The target was an S-protein homolog from Handroanthus impetiginosus, possibly a single domain of it: MAHILKKSVLFFLLYQFFFLQPMAKKCFLTDRFEVHVLNALPPNSPPLFAHCASGDDDLGNRTLSYPNQEFHWSFCESILHNTFFFCTLSWGPKHTYLIAYKSGWNSKCPSFVCTFAAKTDGIYFSGEIPVALKKVINW

The starting binder was an antibody Fv with this sequence: VH: EVQLVQSGAEVKKPGESLRISCKGSGYTFTEYYLTWVRQMPGKGLEWMGRIDPYNSKTNYSPSFQGHVTISADKSISTAYLQWSSLKASDTAMYYCARDNEFLISVFEYWGQGTLVTVSS VL: DIQMTQSPSSLSASVGDRVTITCRASQSIESLLNWYQQKPGKAPKLLIYAASTLQSGVPSRFSGSGSGTDFTLTISSLQPEDFATYYCQQGYDSSGITFGQGTKVEIK

Backbone model:
Amino acid sequence: MAHILKKSVLFFLLYQFFFLQPMAKKCFLTDRFEVHVLNALPPNSPPLFAHCASGDDDLGNRTLSYPNQEFHWSFCESILHNTFFFCTLSWGPKHTYLIAYKSGWNSKCPSFVCTFAAKTDGIYFSGEIPVALKKVINW
Amino acid sequence: EVQLVQSGAEVKKPGESLRISCKGSGYTFTEYYLTWVRQMPGKGLEWMGRIDPYNSKTNYSPSFQGHVTISADKSISTAYLQWSSLKASDTAMYYCARDNEFLISVFEYWGQGTLVTVSS
Amino acid sequence: DIQMTQSPSSLSASVGDRVTITCRASQSIESLLNWYQQKPGKAPKLLIYAASTLQSGVPSRFSGSGSGTDFTLTISSLQPEDFATYYCQQGYDSSGITFGQGTKVEIK
């Protein structure tokens, strides 16, 4: 009886350890990153359309209609270092393709937060907090 | 204004060592990969490899692995391409280029080129 | 490695002609193809990235199209300054970049 009860308690604790830790927003053996896509366009601009995906996941079509509207997502870096996300962004007649994250981007996003902002002349990026945007793509 | 300025032309003999340089300005050097490209006389462009100046991590084309060394000194915003023992077949124009990884290896800015001549 | 094959290897055309250059990848590279122009003695110049996006400052007579394995660079009305060699380059495998062998465009 005591022997059986000890094994049941151990199984329960191992269950909590293995299955509930991802729910606390921690990654197993890798870093967690967060990516933001922000409308930094003037008031009364056409909407910003964004479609972001990875190799296996489609994050859906997003419409960012007004200044400072954003969407973001987070993920665990793959243990195999093969994670990437890409986006297509459209604003009126302007469009671009961009890589929103790629394995090894600790060098670009030392804060573990990568921020992309669409402005009238292109796409701006910051990998630090507080955000310090620099242009990386022309429309 | 983004600029990549390469070191001057070199005339060498087989078996000699050489290091050529590429100095970046007008941008934060550690935020972009730097790529080296070879062009042999009358031939096309060949990607040799790249370096992340932030952490010195490199990737090499299989054709150049073990033949050249790519390095960087981020304190002076400079990347290097180095041979320990030159061959006559190393005679070529060598370009550096800034890799815009946000567009997946788009080479928007190039150095002016360094001509390396290796002859007996 | 992803092999990039350009066609033709050279061509001659008159000012005002429509010129078409093709690039074929040995496997799908989606739309991750770039085009460069190189004049003798000069570094390459980016013309088009992501198959069809025109680089800032490039004349609108240049256009690109395609996806998957087959890509096209078009010059709608050839100008004297367009004498050059043109290269495609895949950006799909960023650890193993490859260029096409080039297409030399000669005026007249």

The site combined strands bearing the target's Tyr97, Ile99, Phe116, Phe125, Val136 and Ile137 with a loop bearing Trp105 and Ser107. Three target lysines, Lys102, Lys108 and Lys134, added positive charge. Numbering is sequential along each chain, and binder residues are marked heavy or light. Nothing was measured in the lab: all structures and outcomes were computed. Each design was compared with the parent sequence, meaning the best one up to that point.

With heavy Thr28→Trp in CDR-H1, predicted binding was comparable to that of the parent sequence. The threonine had hydrogen-bonded to target Lys134, whereas the tryptophan rested against it. A lysine offers both a charged tip and a greasy stem, so one contact may have paid for the other. The swap was not kept.

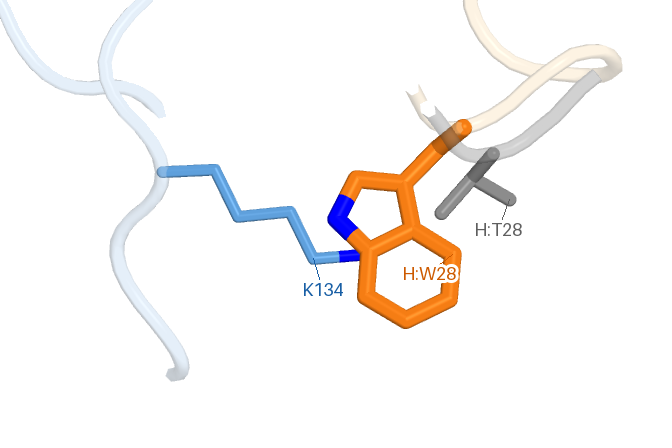
Heavy Thr28→Trp beside target Lys134, with the old side chain in gray, the new one in orange and the target in blue. Here and below, any dashes link polar atoms that lie close in one sampled model; a bond that most other predictions lack is treated as absent in the text.

When introduced together, heavy Glu31→Asp, Asn100→Lys and Glu101→Asp greatly impaired predicted binding. In the parent sequence, the two glutamates formed salt bridges with target Lys134 and Lys108 respectively, and heavy Asn100 hydrogen-bonded to the backbone of target Val136. The variant could not be placed reliably. Shorter acids and an added positive charge near a lysine-rich surface were plausible liabilities, but no single swap could be blamed, and all were dropped.

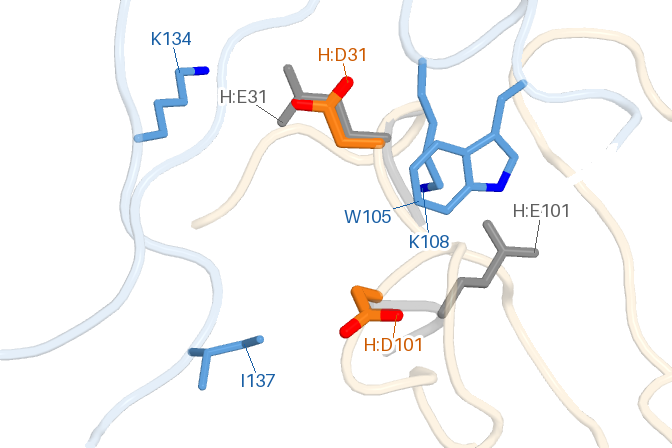
Heavy Glu101→Asp and Glu31→Asp laid onto the earlier pose, with target Trp105, Lys108, Lys134 and Ile137.

With light Ser94→Asn in CDR-L3, the modelled hold on the target was essentially unchanged. The serine's hydrogen bond to target Lys102 gave way to a glancing contact, suggesting that this bond contributed little. The serine stayed.

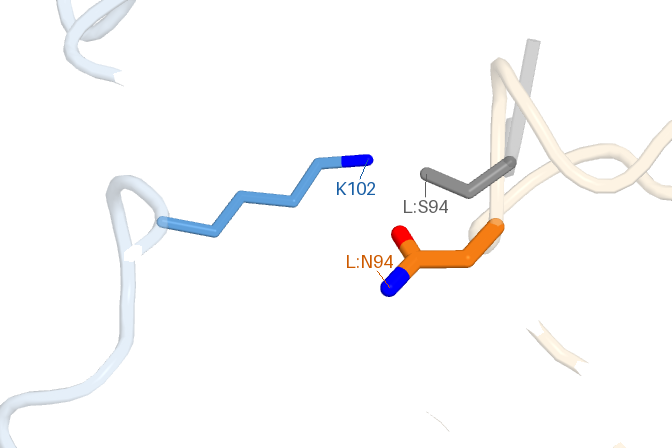
Light Ser94→Asn near target Lys102.

At first pass, heavy Phe102→Asp in CDR-H3 seemed to hurt predicted binding severely. The phenylalanine had nestled among target Trp105, Lys108, Phe116, Phe125, Val136 and Ile137, while its backbone hydrogen-bonded to that of Ile99. No trustworthy pose emerged with aspartate. A small, charged side chain probably could neither fill this largely hydrophobic pocket nor shed its water cheaply. The swap was discarded.

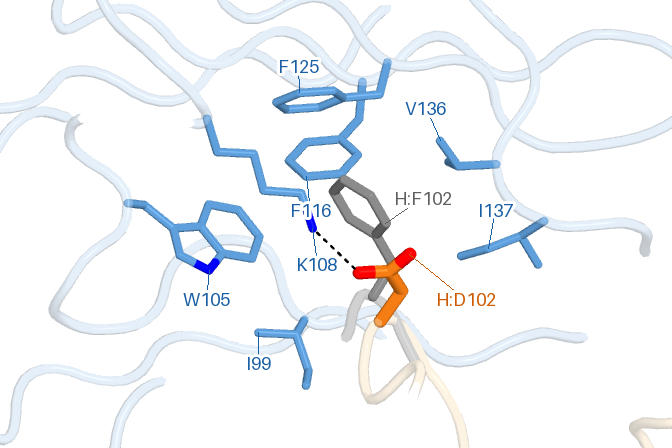
Heavy Phe102→Asp among target Ile99, Trp105, Lys108, Phe116, Phe125, Val136 and Ile137.

The design combining heavy Asp52→Thr, heavy Phe102→Tyr and light Leu32→Phe was predicted to bind less strongly. Previously, heavy Asp52 had only grazed target Ser107, light Leu32 had leaned on target Tyr97, and heavy Phe102 had occupied the pocket. The new pose was too uncertain to interpret. Tyrosine's hydroxyl may have been unwelcome among hydrophobic neighbours, although the other swaps could also have contributed. The design was set aside.

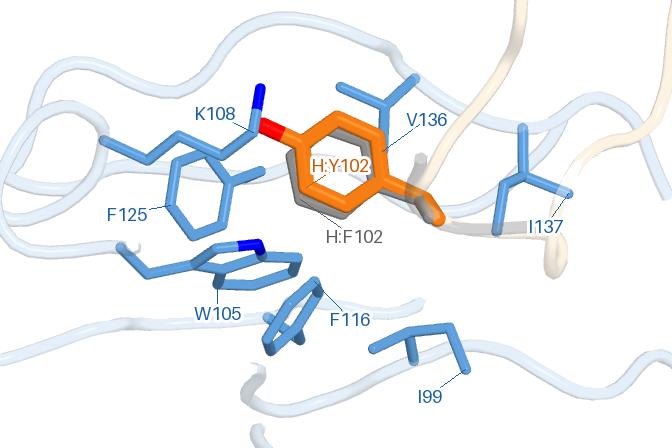
Heavy Phe102→Tyr with target Ile99, Trp105, Lys108, Phe116, Phe125, Val136 and Ile137.

Heavy Glu101→Tyr in CDR-H3 left the predicted hold looser than that of the parent sequence. The glutamate had lain along target Lys108 and paired with its charge, while the tyrosine variant yielded no dependable pose. The ring may have been too bulky or rigid here, though this design alone could not separate shape from charge. It was not carried forward.

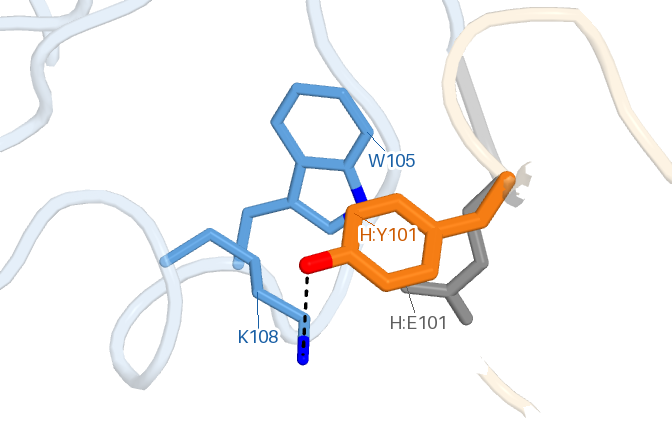
Heavy Glu101→Tyr near target Trp105 and Lys108.

When heavy Ile104→Leu was made in CDR-H3, predicted binding was far better. Isoleucine had contacted target Tyr97 and Ile99. Leucine kept Ile99 but exchanged Tyr97 for Phe84 and Lys102. These side chains are isomers, so the gain probably came from shape: leucine branches one carbon farther from the backbone, which may have let it settle against the aromatic ring and the lysine's stem. This design became the parent sequence.

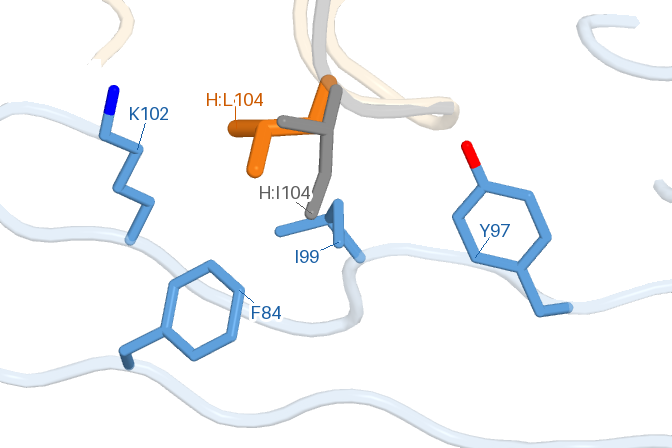
Heavy Ile104→Leu with target Phe84, Tyr97, Ile99 and Lys102.

Introduced into this binder, heavy Glu101→Leu improved predicted binding. The salt bridge to target Lys108 disappeared, but leucine still lay against that lysine and also reached target Trp105. Lys108 found new partners: a salt bridge with heavy Asp52, packing with heavy Tyr33, and a backbone hydrogen bond with heavy Thr30 in place of heavy Glu31. It lost contact with heavy Phe102, and an unfavorable approach between heavy Arg50 and target Lys102 also vanished. Given the earlier tyrosine result, the position seemed to suit a medium-sized hydrophobic side chain, with the lysine's charge met elsewhere. The swap was kept.

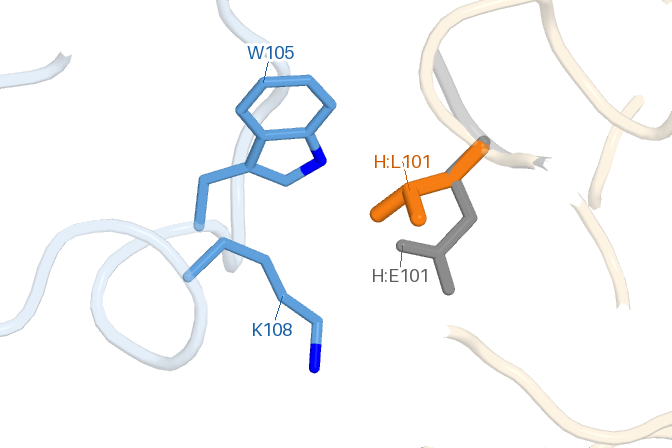
Heavy Glu101→Leu beside target Trp105 and Lys108.

With heavy Thr30→Asp, heavy Asp52→Tyr and light Ala50→Trp, the modelled hold loosened sharply. The pose shifted, and heavy position 30 lost steady contact with the target. Heavy Tyr52 met target Lys102 and Ser103, replacing the aspartate's hydrogen bond to Ser107 and salt bridge to Lys108. Light Trp50 touched target Thr96 as well as the Tyr97 that alanine had contacted. Heavy Glu31 switched its salt bridge from target Lys134 to Lys108, and heavy Tyr33 moved from Lys108 to Phe84. The new contacts apparently did not make up for the disrupted arrangement, though the swaps could not be judged separately. None was retained.

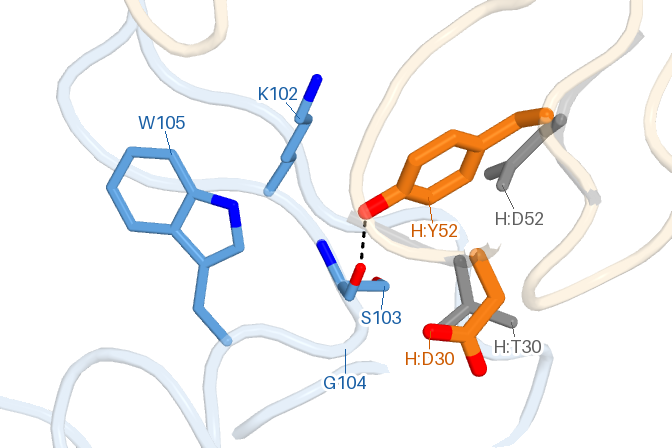
Heavy Asp52→Tyr and Thr30→Asp, with the old binder laid onto the new pose, and target Lys102, Ser103, Gly104 and Trp105.

At first pass, heavy Tyr32→Phe in CDR-H1 seemed to help predicted binding. Tyrosine had only brushed target Lys108, Lys135 and Val136, whereas phenylalanine sat firmly against Val136. Removing the hydroxyl may have let the ring approach the valine more closely. The gain came even though heavy Thr28 and Glu31 both lost their polar bonds to target Lys134. This became the parent sequence.

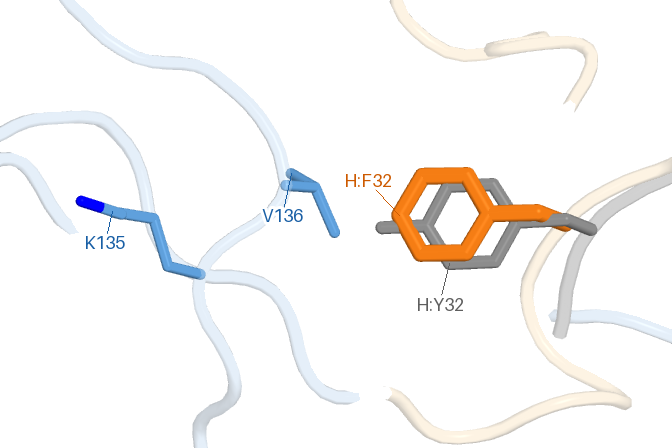
Heavy Tyr32→Phe near target Lys135 and Val136.

The variant with heavy Thr30→Phe, Leu101→Thr and Val106→Leu was expected to bind much less strongly. Before these swaps, heavy Thr30 made a backbone hydrogen bond to target Lys108, heavy Leu101 covered Trp105 and Lys108, and heavy Val106 skimmed Tyr97. No credible pose was obtained afterwards. Replacing leucine with a smaller, polar residue could have undone useful packing, but that effect was not isolated. The parent sequence stood.

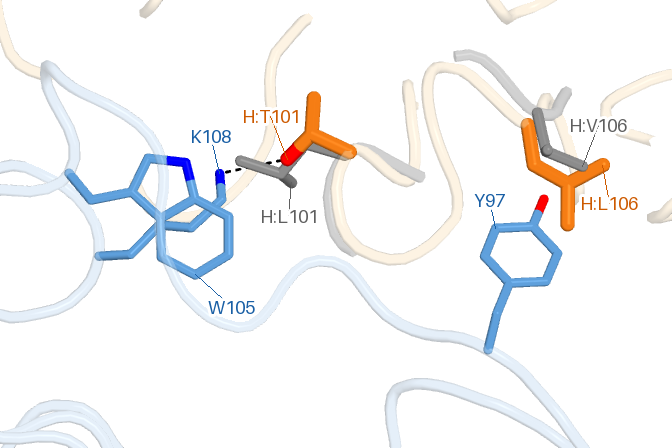
Heavy Leu101→Thr and Val106→Leu with target Tyr97, Trp105 and Lys108.

Heavy Glu31→Asp left the predicted hold about as it was. Glutamate had made only marginal contact with target Lys108, Phe125 and Lys134, and aspartate remained at the fringe of the two lysines. Heavy Thr28 regained its hydrogen bond to Lys134 without evident benefit. The swap was not adopted.

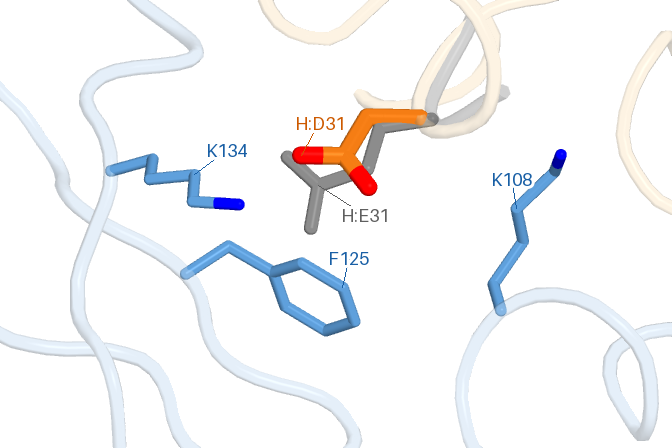
Heavy Glu31→Asp near target Lys108, Phe125 and Lys134.

When heavy Thr28→Ile was made, predicted binding was comparable. Isoleucine lay against target Lys134, which threonine had scarcely reached in this parent sequence. As with tryptophan, extra packing at this position seemed to be worth little, and the threonine stayed.

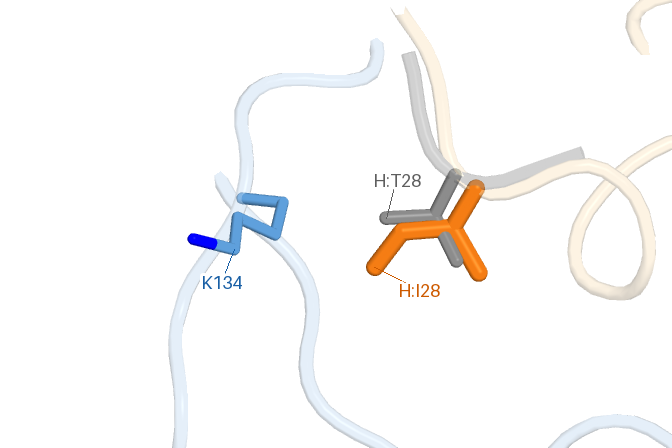
Heavy Thr28→Ile beside target Lys134.

Introduced into this binder, heavy Phe102→Leu greatly impaired predicted binding. The phenylalanine had still been surrounded by target Trp105, Phe116, Phe125, Val136 and Ile137, and the leucine variant had no reliable pose. Hydrophobicity alone was apparently insufficient: the pocket probably needed the size and flat face of a phenyl ring. The swap was dropped.

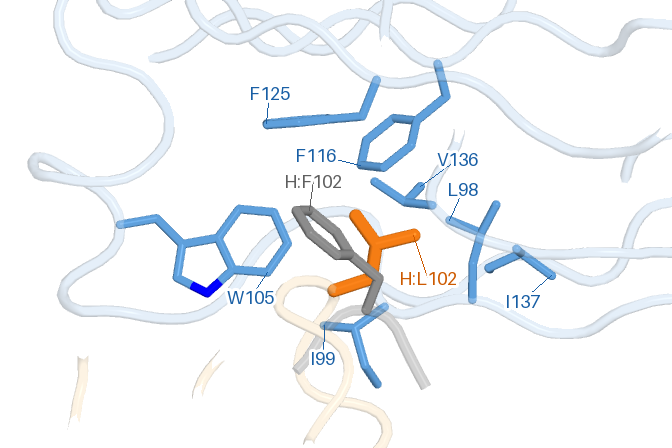
Heavy Phe102→Leu among target Leu98, Ile99, Trp105, Phe116, Phe125, Val136 and Ile137.

With heavy Glu31→Asp, heavy Phe32→Tyr and light Leu32→Phe, the modelled hold tightened. Heavy Asp31 formed a salt bridge with target Lys134, and heavy Thr28 hydrogen-bonded to it again. The restored heavy Tyr32 gave up firm contact with target Val136, while light Phe32 met target Phe86 instead of the Tyr97 that leucine had touched. That aromatic pairing was an appealing explanation, since the aspartate alone had been neutral and tyrosine had earlier trailed phenylalanine. However, the light swap was never tested alone, and the heavy swaps may have cooperated. All three were kept.

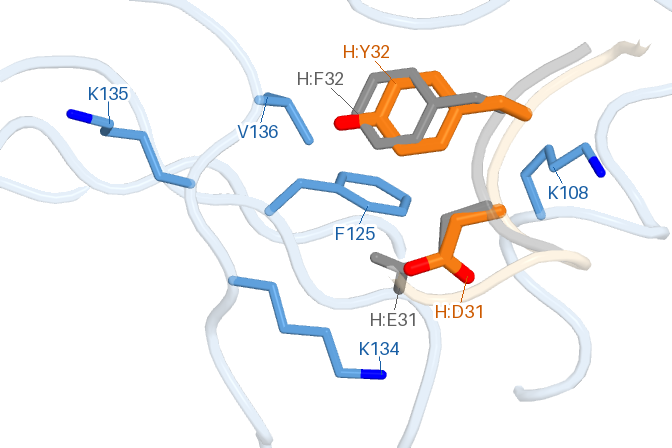
Heavy Phe32→Tyr and Glu31→Asp with target Lys108, Phe125, Lys134, Lys135 and Val136.

That design was the best overall, with a confidently modelled interface and far better predicted binding than the start. Its net changes were heavy Glu31→Asp, Glu101→Leu and Ile104→Leu, plus light Leu32→Phe.

The final sequence was: VH: EVQLVQSGAEVKKPGESLRISCKGSGYTFTDYYLTWVRQMPGKGLEWMGRIDPYNSKTNYSPSFQGHVTISADKSISTAYLQWSSLKASDTAMYYCARDNLFLLSVFEYWGQGTLVTVSS VL: DIQMTQSPSSLSASVGDRVTITCRASQSIESFLNWYQQKPGKAPKLLIYAASTLQSGVPSRFSGSGSGTDFTLTISSLQPEDFATYYCQQGYDSSGITFGQGTKVEIK

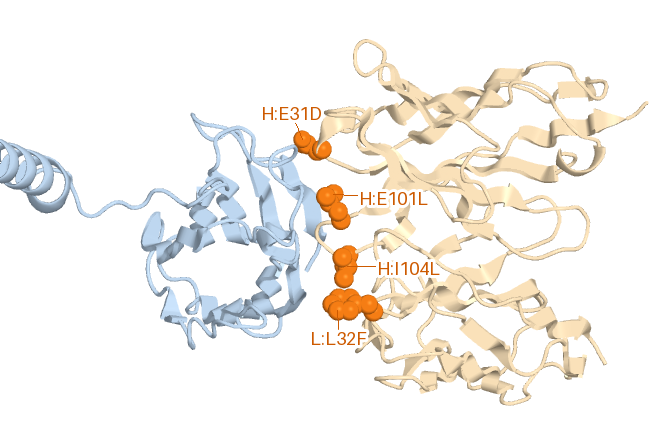
The whole final complex, with the target in pale blue, the binder in pale orange and side chains that differ from the start as orange spheres.

For this target, the predictions favored a closely fitted hydrophobic CDR-H3. Heavy position 102 needed phenylalanine in the pocket of target Trp105, Phe116, Phe125, Val136 and Ile137. Leucine was preferred at heavy 101, against target Trp105 and Lys108, and at heavy 104, against target Phe84, Ile99 and Lys102. Around this core, the best model paired heavy Asp52 with target Lys108, heavy Asp31 with target Lys134, and light Phe32 with target Phe86, though none of those pairs was shown to help on its own. Heavy 28 and light 94 tolerated the swaps tried, and the preference at heavy 32 may have depended on its neighbours.

The predictions argued against aspartate or leucine at heavy 102 and tyrosine at heavy 101. More tentatively, because those swaps came in groups, they also discouraged replacing heavy Thr30, Asp52 or Asn100. Overall, they favored side chains shaped to the hydrophobic surface, with acidic partners for the target's lysines placed around it.